Side-chain swaps in a nanobody against Lachancea LALA0S10e01420g1_1

Target, LALA0S10e01420g1_1 (possibly one domain of it): MESNPCFISLIDHNDRPLLIHVAKSENQDIDSVFKFNTFSNISLDYFGSDLYEWMNTSQKGRDIKDLFQLEGVSVYGKLIKQTSLKIVVGFWSKTDHSDETLENVFNDISRLYIRCKFNPFSNSDEDLIEQLQKKFDERF

Starting nanobody: QVQLQESGGGLVQAGGSLRLSCAASGSTRGFLFMTWYRQAPGKQREWVATMINPTNILYASSVEGRFTLSRDNAKNTVYLQMNSLKPEDTAVYYCNLEGLFDGYWGQGTQVTVSS

This is the structural model for those sequences.
Amino acid sequence: MESNPCFISLIDHNDRPLLIHVAKSENQDIDSVFKFNTFSNISLDYFGSDLYEWMNTSQKGRDIKDLFQLEGVSVYGKLIKQTSLKIVVGFWSKTDHSDETLENVFNDISRLYIRCKFNPFSNSDEDLIEQLQKKFDERF
Amino acid sequence: QVQLQESGGGLVQAGGSLRLSCAASGSTRGFLFMTWYRQAPGKQREWVATMINPTNILYASSVEGRFTLSRDNAKNTVYLQMNSLKPEDTAVYYCNLEGLFDGYWGQGTQVTVSS
Repeated sequence: MESNPCFISLIDHNDRPLLIHVAKSENQDIDSVFKFNTFSNISLDYFGSDLYEWMNTSQKGRDIKDLFQLEGVSVYGKLIKQTSLKIVVGFWSKTDHSDETLENVFNDISRLYIRCKFNPFSNSDEDLIEQLQKKFDERF
Repeated sequence: QVQLQESGGGLVQAGGSLRLSCAASGSTRGFLFMTWYRQAPGKQREWVATMINPTNILYASSVEGRFTLSRDNAKNTVYLQMNSLKPEDTAVYYCNLEGLFDGYWGQGTQVTVSS
């Protein structure tokens, strides 16, 4: 059974949040929403760490890294080198989320981001965020 | 650093309406969450509403259906439209902007709802 992320965060090259998406099952509980925002903020320390060598990765394929686990949530990250976009994804640790599930989720996020970012009819960051949120609501 | 200024409070009769504003200035980062809290005399501060993004807005059960949160990005301002006000809504209302590491708070605006 494919599990769904409990949250997704997109963070730009200036460490500015573009979007935090909270899964529908969690998004009516304000404490959960604030908790997932905190995890997104914590993840920034991991992107700055030399241990993960985000900018030195030479291999094509999976560049998804285990960042941390806290309060029953496993948090994963990916840096898109071309745009310096940081993608953060959380799953409840008890759910079955295989490497294939992780790759599919990150690939879908990346495709949706590129599609919205390079939309020739989009004029602003607000347009980008609105389009992304609609697509994330549909897919996740 | 971000500075927040609330405005729009005042005295209103029960059943009336007010619109609170929270204007943000002086920022090196974008907004994460725009949140309203309120505090009545002798009570703890109570969460009222949070805008996670324009399509995901949460309200406390005590205000849902009566209060509406919205944003004007051009003015860097968030609004709390308060309708069908009750004496129980009497409080100092604070806006809060959740940053990556520090929250930012305004000074508060008094709302008084008379019978």

The site combines a helical face of the target (Ile30, Val33, Phe34, Asn37, Ser40, Asn41, Leu44), neighbouring strands and loops (Ile11, Asp15 to Ile20, Asn27 to Asp29), and a helical stretch from Glu126 to Gln133. All structures and changes in binding here are computed, not measured. Numbering is sequential along each chain, with no antibody scheme. The reference is the best design so far, initially the starting nanobody, and every swap is in the binder.

1. Ile52Ser replaces a CDR2 side chain that rests against target Val33. Predicted binding is much weaker, and the model cannot place the variant reliably. Serine is small and polar, so it probably leaves a hydrophobic spot uncovered.

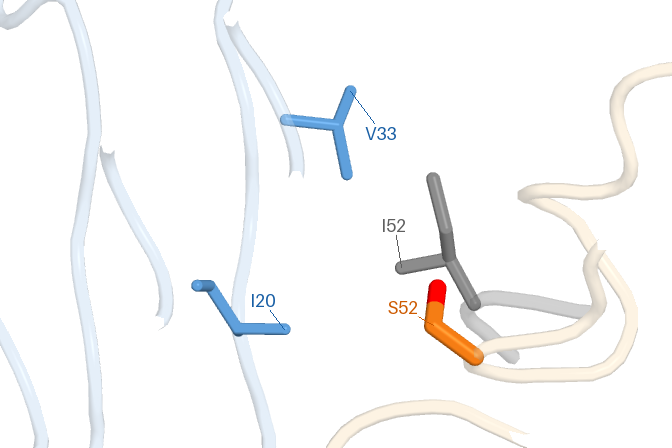
Ile52Ser overlaid on the reference pose near target Ile20 and Val33, with the old side chain gray, the new one orange and target residues blue. Each close-up shows one of several predicted models, with close polar atoms joined by dashes; the text goes by what most predictions agree on, which may be fewer bonds.

2. Leu58Tyr changes a CDR2 residue lying against target Asn27, Gln28 and Ile30. Predicted binding is about the same, so the reference stays. Tyrosine hydrogen-bonds to the backbone of target Asn27 and still touches Ile30, but gives up Gln28. Contacts elsewhere come and go, and the gains and losses may simply cancel.

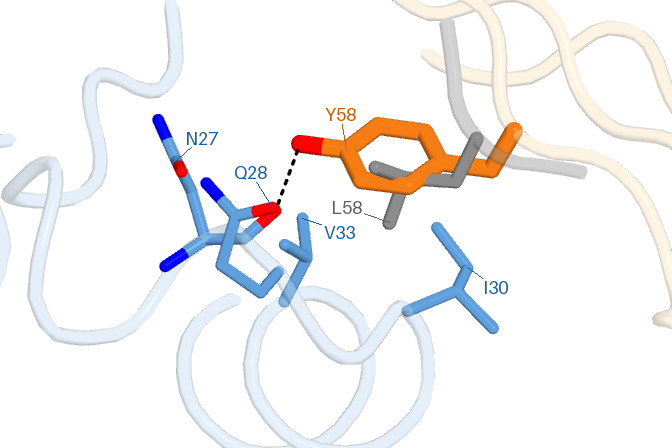
Leu58Tyr with target Asn27, Gln28, Ile30 and Val33.

3. This variant combines Phe33Val, Ile52Leu, Asn56Tyr and Leu100Ile. In the reference, Phe33 contacts target Ile20, Val33, Phe34 and Asn37, while Ile52 meets target Val33 and Asn56 grazes target Asn27. Leu100 touches target Leu44 and Asn41, hydrogen-bonding to the latter through its backbone. The calculation disfavors the set and gives no dependable pose. Shrinking the well-connected Phe33 is a plausible cause, though the four swaps cannot be separated.

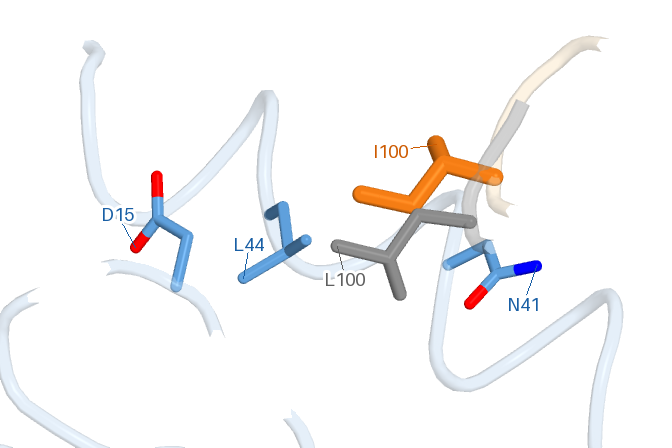
Leu100Ile overlaid on the reference pose, with target Asp15, Asn41 and Leu44.

4. Phe31Val, Leu32Tyr and Thr50Gly come together. Phe31 brushes target Pro17, Leu32 sits firmly against it, and Thr50 contacts target Ile30. By the model, the variant is far less likely to bind, and its position is uncertain. Tyrosine may crowd the proline, or glycine may leave a gap beside Ile30.

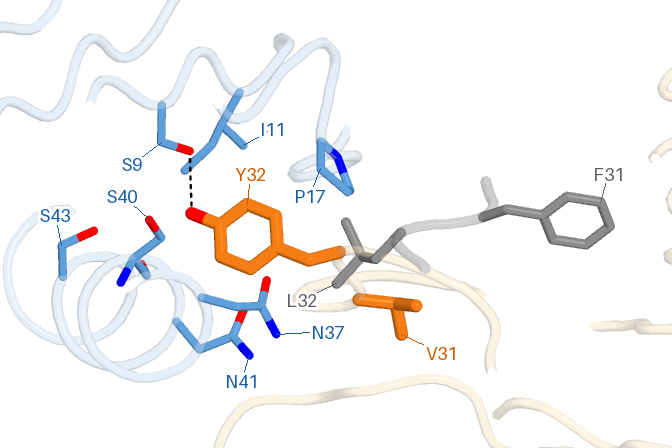
Leu32Tyr and Phe31Val with target residues including Ile11, Pro17, Asn37 and Asn41.

5. The swaps are Thr28Ala, Phe33Tyr and Leu58Val. Thr28 has no lasting target contact, Phe33 has its four partners, and Leu58 touches target Asn27, Gln28 and Ile30. Predicted binding is much weaker, with no trustworthy arrangement. A hydroxyl at binder position 33 could be costly among mostly nonpolar neighbours, and valine at 58 may be too short.

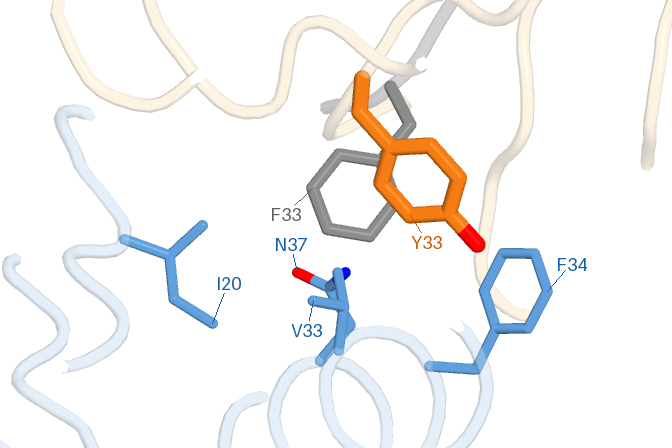
Phe33Tyr with target Ile20, Val33, Phe34 and Asn37.

6. This variant carries Gly30Trp, Phe31Leu, Asn53Thr and Leu58Phe. Gly30 and Phe31 only skim target Arg16 and Pro17 respectively, Asn53 hydrogen-bonds to target Gln133, and Leu58 lies by target Asn27, Gln28 and Ile30. The calculation strongly disfavors it and settles on no pose. Replacing glycine with tryptophan could distort CDR1, and threonine may miss the hydrogen bond, but neither is tested alone.

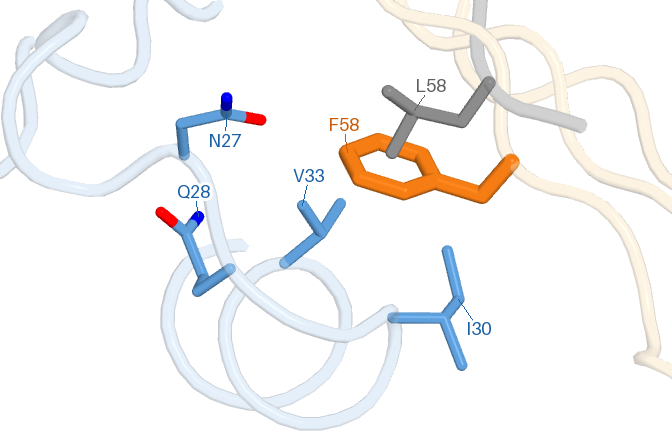
Leu58Phe with target Asn27, Gln28, Ile30 and Val33.

7. Asn56Arg, Leu58Tyr and Leu100Phe are combined. Asn56 hardly reaches target Asn27, Leu58 meets target Asn27, Gln28 and Ile30, and Leu100 contacts target Asn41 and Leu44. Predicted binding is much stronger, and this becomes the reference. Phe100 now spans target Ile11, Pro17, Asn37, Ser40, Asn41 and Leu44. Arg56 forms a salt bridge with target Asp137, and Tyr58 again bonds to the Asn27 backbone. Because Leu58Tyr alone was neutral, the gain probably involves the ring filling a broad hollow, the new charge pair, or both.

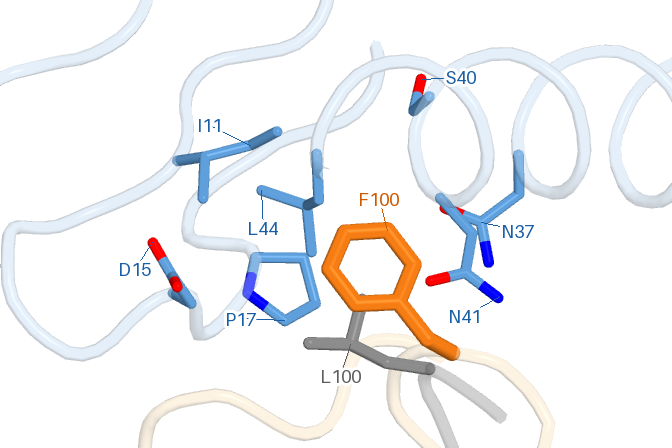
Leu100Phe with target Ile11, Asp15, Pro17, Asn37, Ser40, Asn41 and Leu44.

8. Tyr58Leu and Phe100Leu restore two starting residues, alongside Phe101Gly. Tyr58 holds the backbone of target Asn27, Phe100 occupies the hollow, and Phe101 touches target Thr38. The model finds this variant less likely to bind. Leu58 contacts target Gln28 and Ile30 without the hydrogen bond, and neither Leu100 nor Gly101 keeps a steady contact. Binder Gly99 also loses its backbone bond to target Asn37, suggesting that CDR3 has loosened.

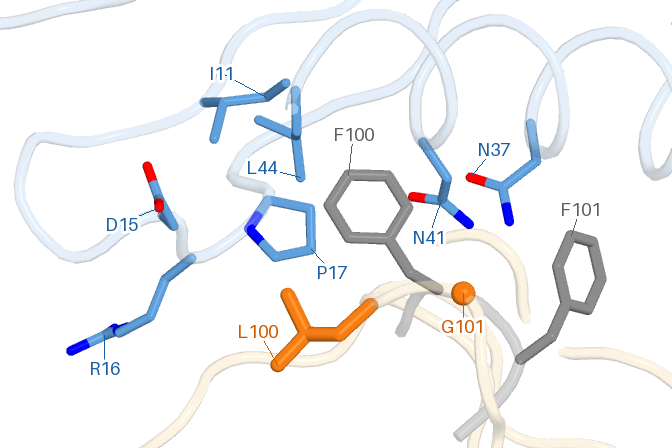
Phe100Leu and Phe101Gly with target residues including Ile11, Pro17, Asn37, Asn41 and Leu44.

9. Next come Arg29Gly, Phe33Leu and Tyr58Phe. Arg29 forms salt bridges with target Asp12 and Asp125, Phe33 contacts target Val33, Phe34 and Asn37, and Tyr58 bonds to target Asn27. Predicted binding is far weaker, and no convincing complex emerges. The variant removes a charge, a ring and a hydroxyl at once, and any of them could matter.

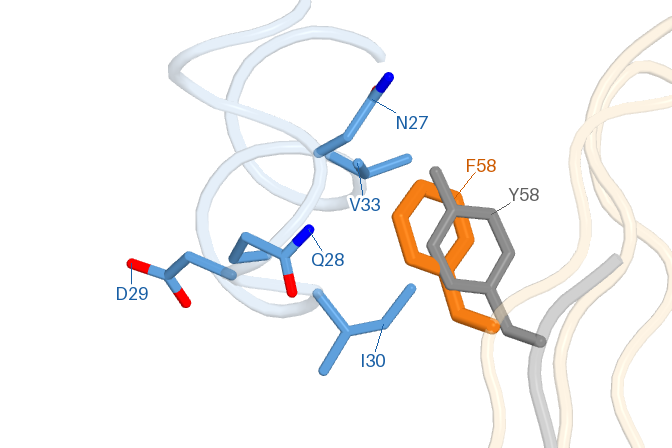
Tyr58Phe with target Asn27, Gln28, Asp29, Ile30 and Val33.

10. Phe100Ile alone replaces the ring that reaches from target Ile11 and Pro17 across to the helix. The calculation heavily disfavors it. Isoleucine keeps target Ile11, Pro17, Asn41 and Leu44 but misses Asn37 and Ser40. The binder's Gly99 hydrogen bond and both Arg29 salt bridges also disappear. Being hydrophobic is apparently not enough here, and the hollow seems to need phenylalanine's size and flat shape.

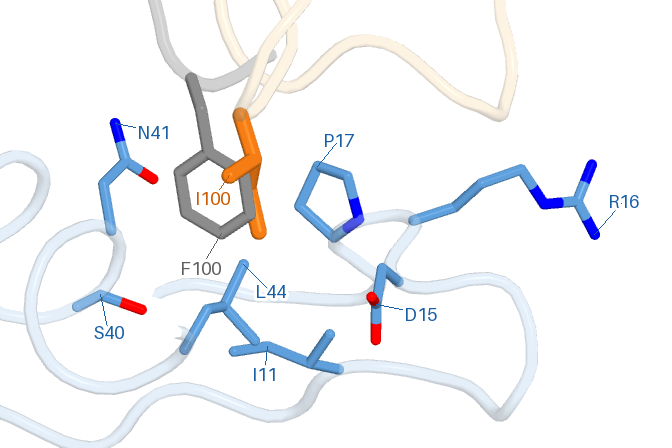
Phe100Ile with target residues including Ile11, Pro17, Ser40, Asn41 and Leu44.

11. Phe101Gly alone removes the side chain touching target Thr38. The variant is more likely to bind, by the model, and takes over as the reference. Gly101 has no steady contact, and the only addition is binder Ile52 meeting target Ile30. The contacts explain little, though glycine may let CDR3 settle more comfortably. This also points to the leucine swaps as the liability in variant 8.

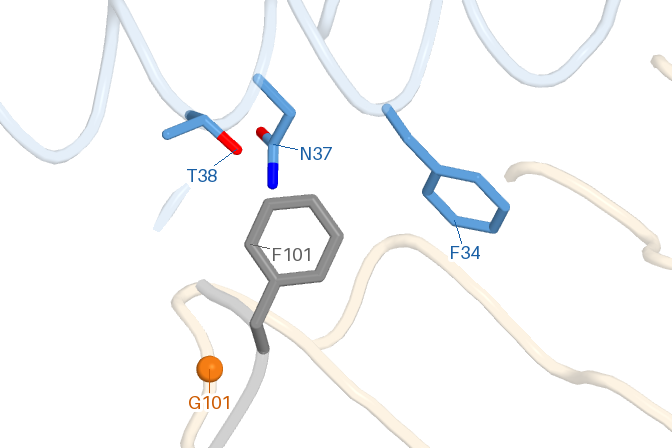
Phe101Gly with target Phe34, Asn37 and Thr38.

12. This variant has Gly30Ala, Arg56Phe and Tyr58Glu. Gly30 makes a backbone hydrogen bond to target Arg16, Arg56 now just brushes target Gln133, and Tyr58 bonds to target Asn27 while covering Ile30. Predicted binding is much weaker, with the pose unresolved. Glutamate would put a negative charge beside target Asp29 and the nonpolar Ile30, which is one possible explanation.

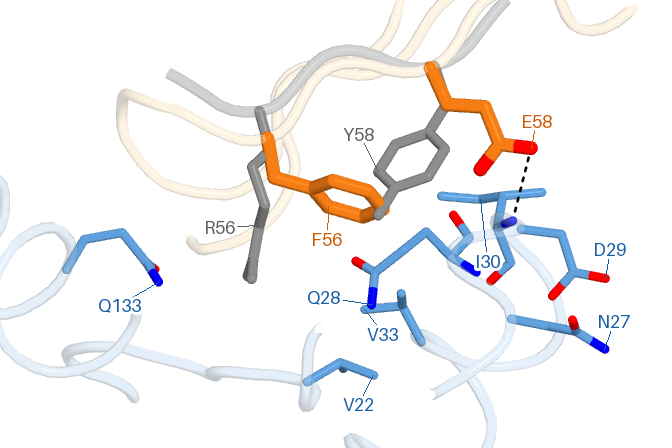
Tyr58Glu and Arg56Phe with target residues including Asn27, Asp29, Ile30 and Gln133.

13. Gly101Tyr puts a ring at a position with no steady target contact. It is disfavored by the calculation, even though tyrosine reaches target Asn41. Both aromatics tried here touch the target and both trail glycine, so bulk or reduced backbone freedom probably costs more than the contact earns.

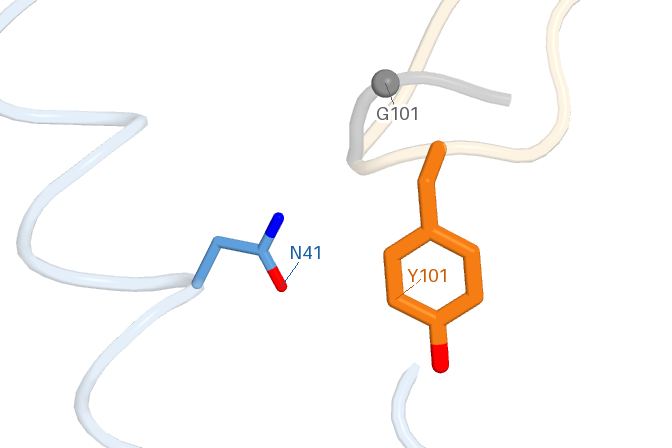
Gly101Tyr with target Asn41.

14. Thr28Ile, Pro54Ser, Thr55Gly and Glu98Phe arrive together. Thr28 and Glu98 make no persistent target contact, Pro54 rests on target Ile129, Glu130 and Gln133, and Thr55 hydrogen-bonds to that glutamine. Predicted binding is stronger, making this the reference. Ser54 takes over the Gln133 bond and Phe98 meets target Phe34, while Ile28 and Gly55 have no steady partner. Binder Asn53 gains a bond to the backbone of target Leu18, and binder Arg29 leaves its two aspartates. Better coverage of Phe34 and a more flexible CDR2 may both help, but no swap is isolated.

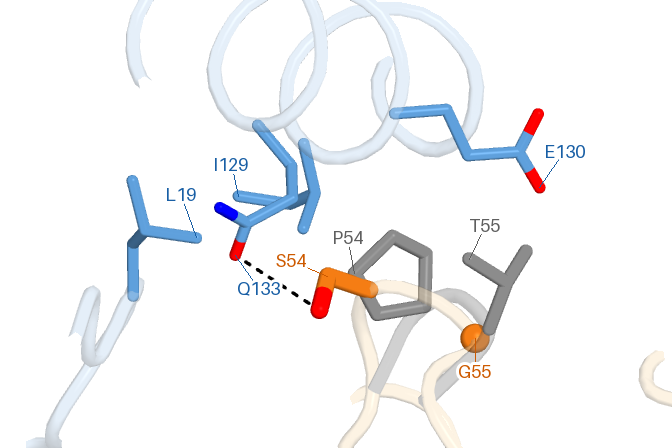
Pro54Ser and Thr55Gly with target Leu19, Ile129, Glu130 and Gln133.

15. The swaps are Leu32Ile, Ile52Leu and Tyr58Thr. Leu32 contacts target Pro17, Leu19 and Ile20, and Ile52 lightly touches target Ile20 and Val33. Tyr58 bonds to target Asn27 and lies against Asp29 and Ile30. By the model, the variant is much less likely to bind and cannot be positioned with confidence. Threonine probably lacks tyrosine's reach, and shifting the branch points of the other two side chains may spoil their fit.

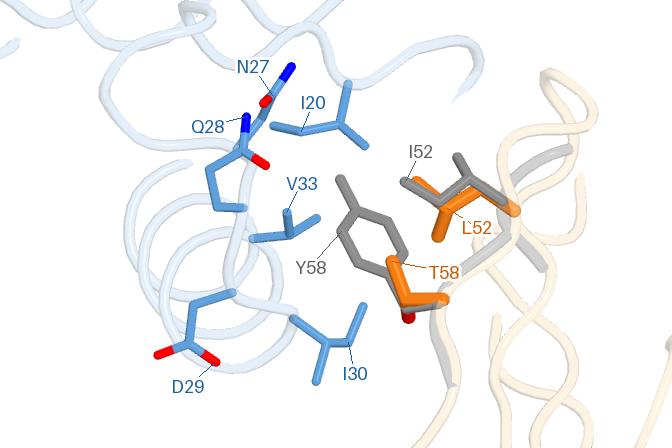
Tyr58Thr and Ile52Leu overlaid on the reference pose, with target residues including Ile20, Asn27, Ile30 and Val33.

16. Leu32Ile is joined by Asn53Thr, Ser54Thr and Phe100His. Leu32 covers target Pro17, Leu19 and Ile20, Asn53 and Ser54 bond to target Leu18 and Gln133 respectively, and Phe100 fills the hollow. The calculation strongly disfavors the combination and yields no reliable pose. Histidine is smaller and more polar than phenylalanine, so it may suit the hollow poorly, although the other swaps could contribute.

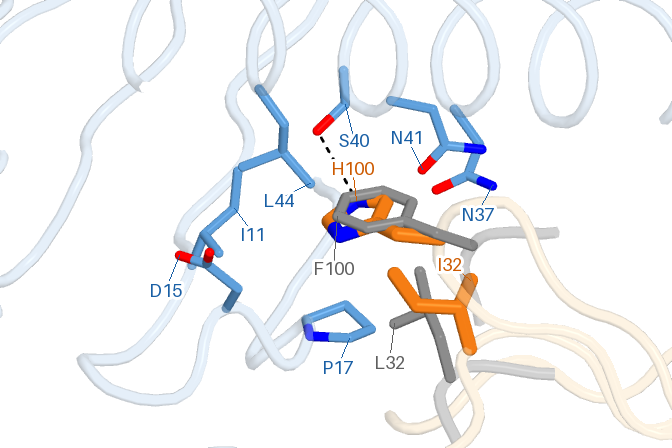
Phe100His and Leu32Ile with target residues including Ile11, Pro17, Asn37, Asn41 and Leu44.

The best design is variant 14, which carries Thr28Ile, Pro54Ser, Thr55Gly, Asn56Arg, Leu58Tyr, Glu98Phe, Leu100Phe and Phe101Gly. Its predicted binding is much stronger than the starting nanobody's, and its interface is modelled with confidence.

Final nanobody: QVQLQESGGGLVQAGGSLRLSCAASGSIRGFLFMTWYRQAPGKQREWVATMINSGRIYYASSVEGRFTLSRDNAKNTVYLQMNSLKPEDTAVYYCNLFGFGDGYWGQGTQVTVSS

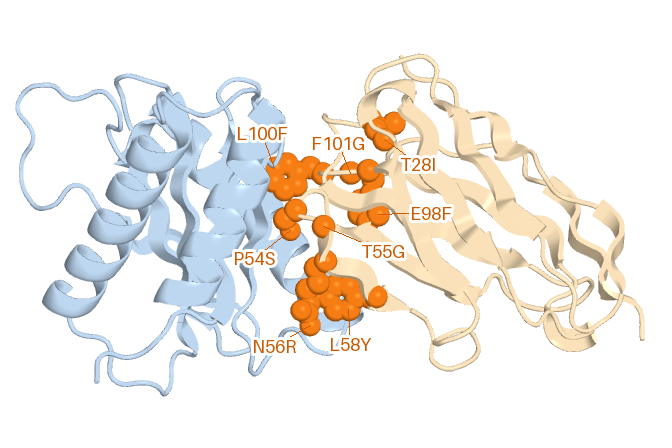
The final complex, with the target pale blue, the binder pale orange and side chains that differ from the start as orange spheres.

The predictions favor a hydrophobic centre, with phenylalanine at binder position 100 filling the hollow between target Ile11, Pro17 and Leu44, and isoleucine at 52 near target Val33. Single swaps support both, as they do glycine at 101. Binder Phe33 and Phe98 cover target Phe34, Leu32 lies along target Pro17 to Ile20, and Trp47, Thr50 and Tyr58 gather around target Ile30, although their individual value is less certain.

Around that centre, the favored design uses polar side chains. Binder Tyr58 and Arg56 bond to target Asn27, Asn53 to the backbone of target Leu18, and Ser54 to target Gln133, while binder Arg29 and Asn73 engage target Glu126. The calculations argue against a small polar residue at 52, an aliphatic substitute at 100 and an aromatic ring at 101. Changes at binder positions 32 and 33 also call for caution, since every combination that included one was disfavored.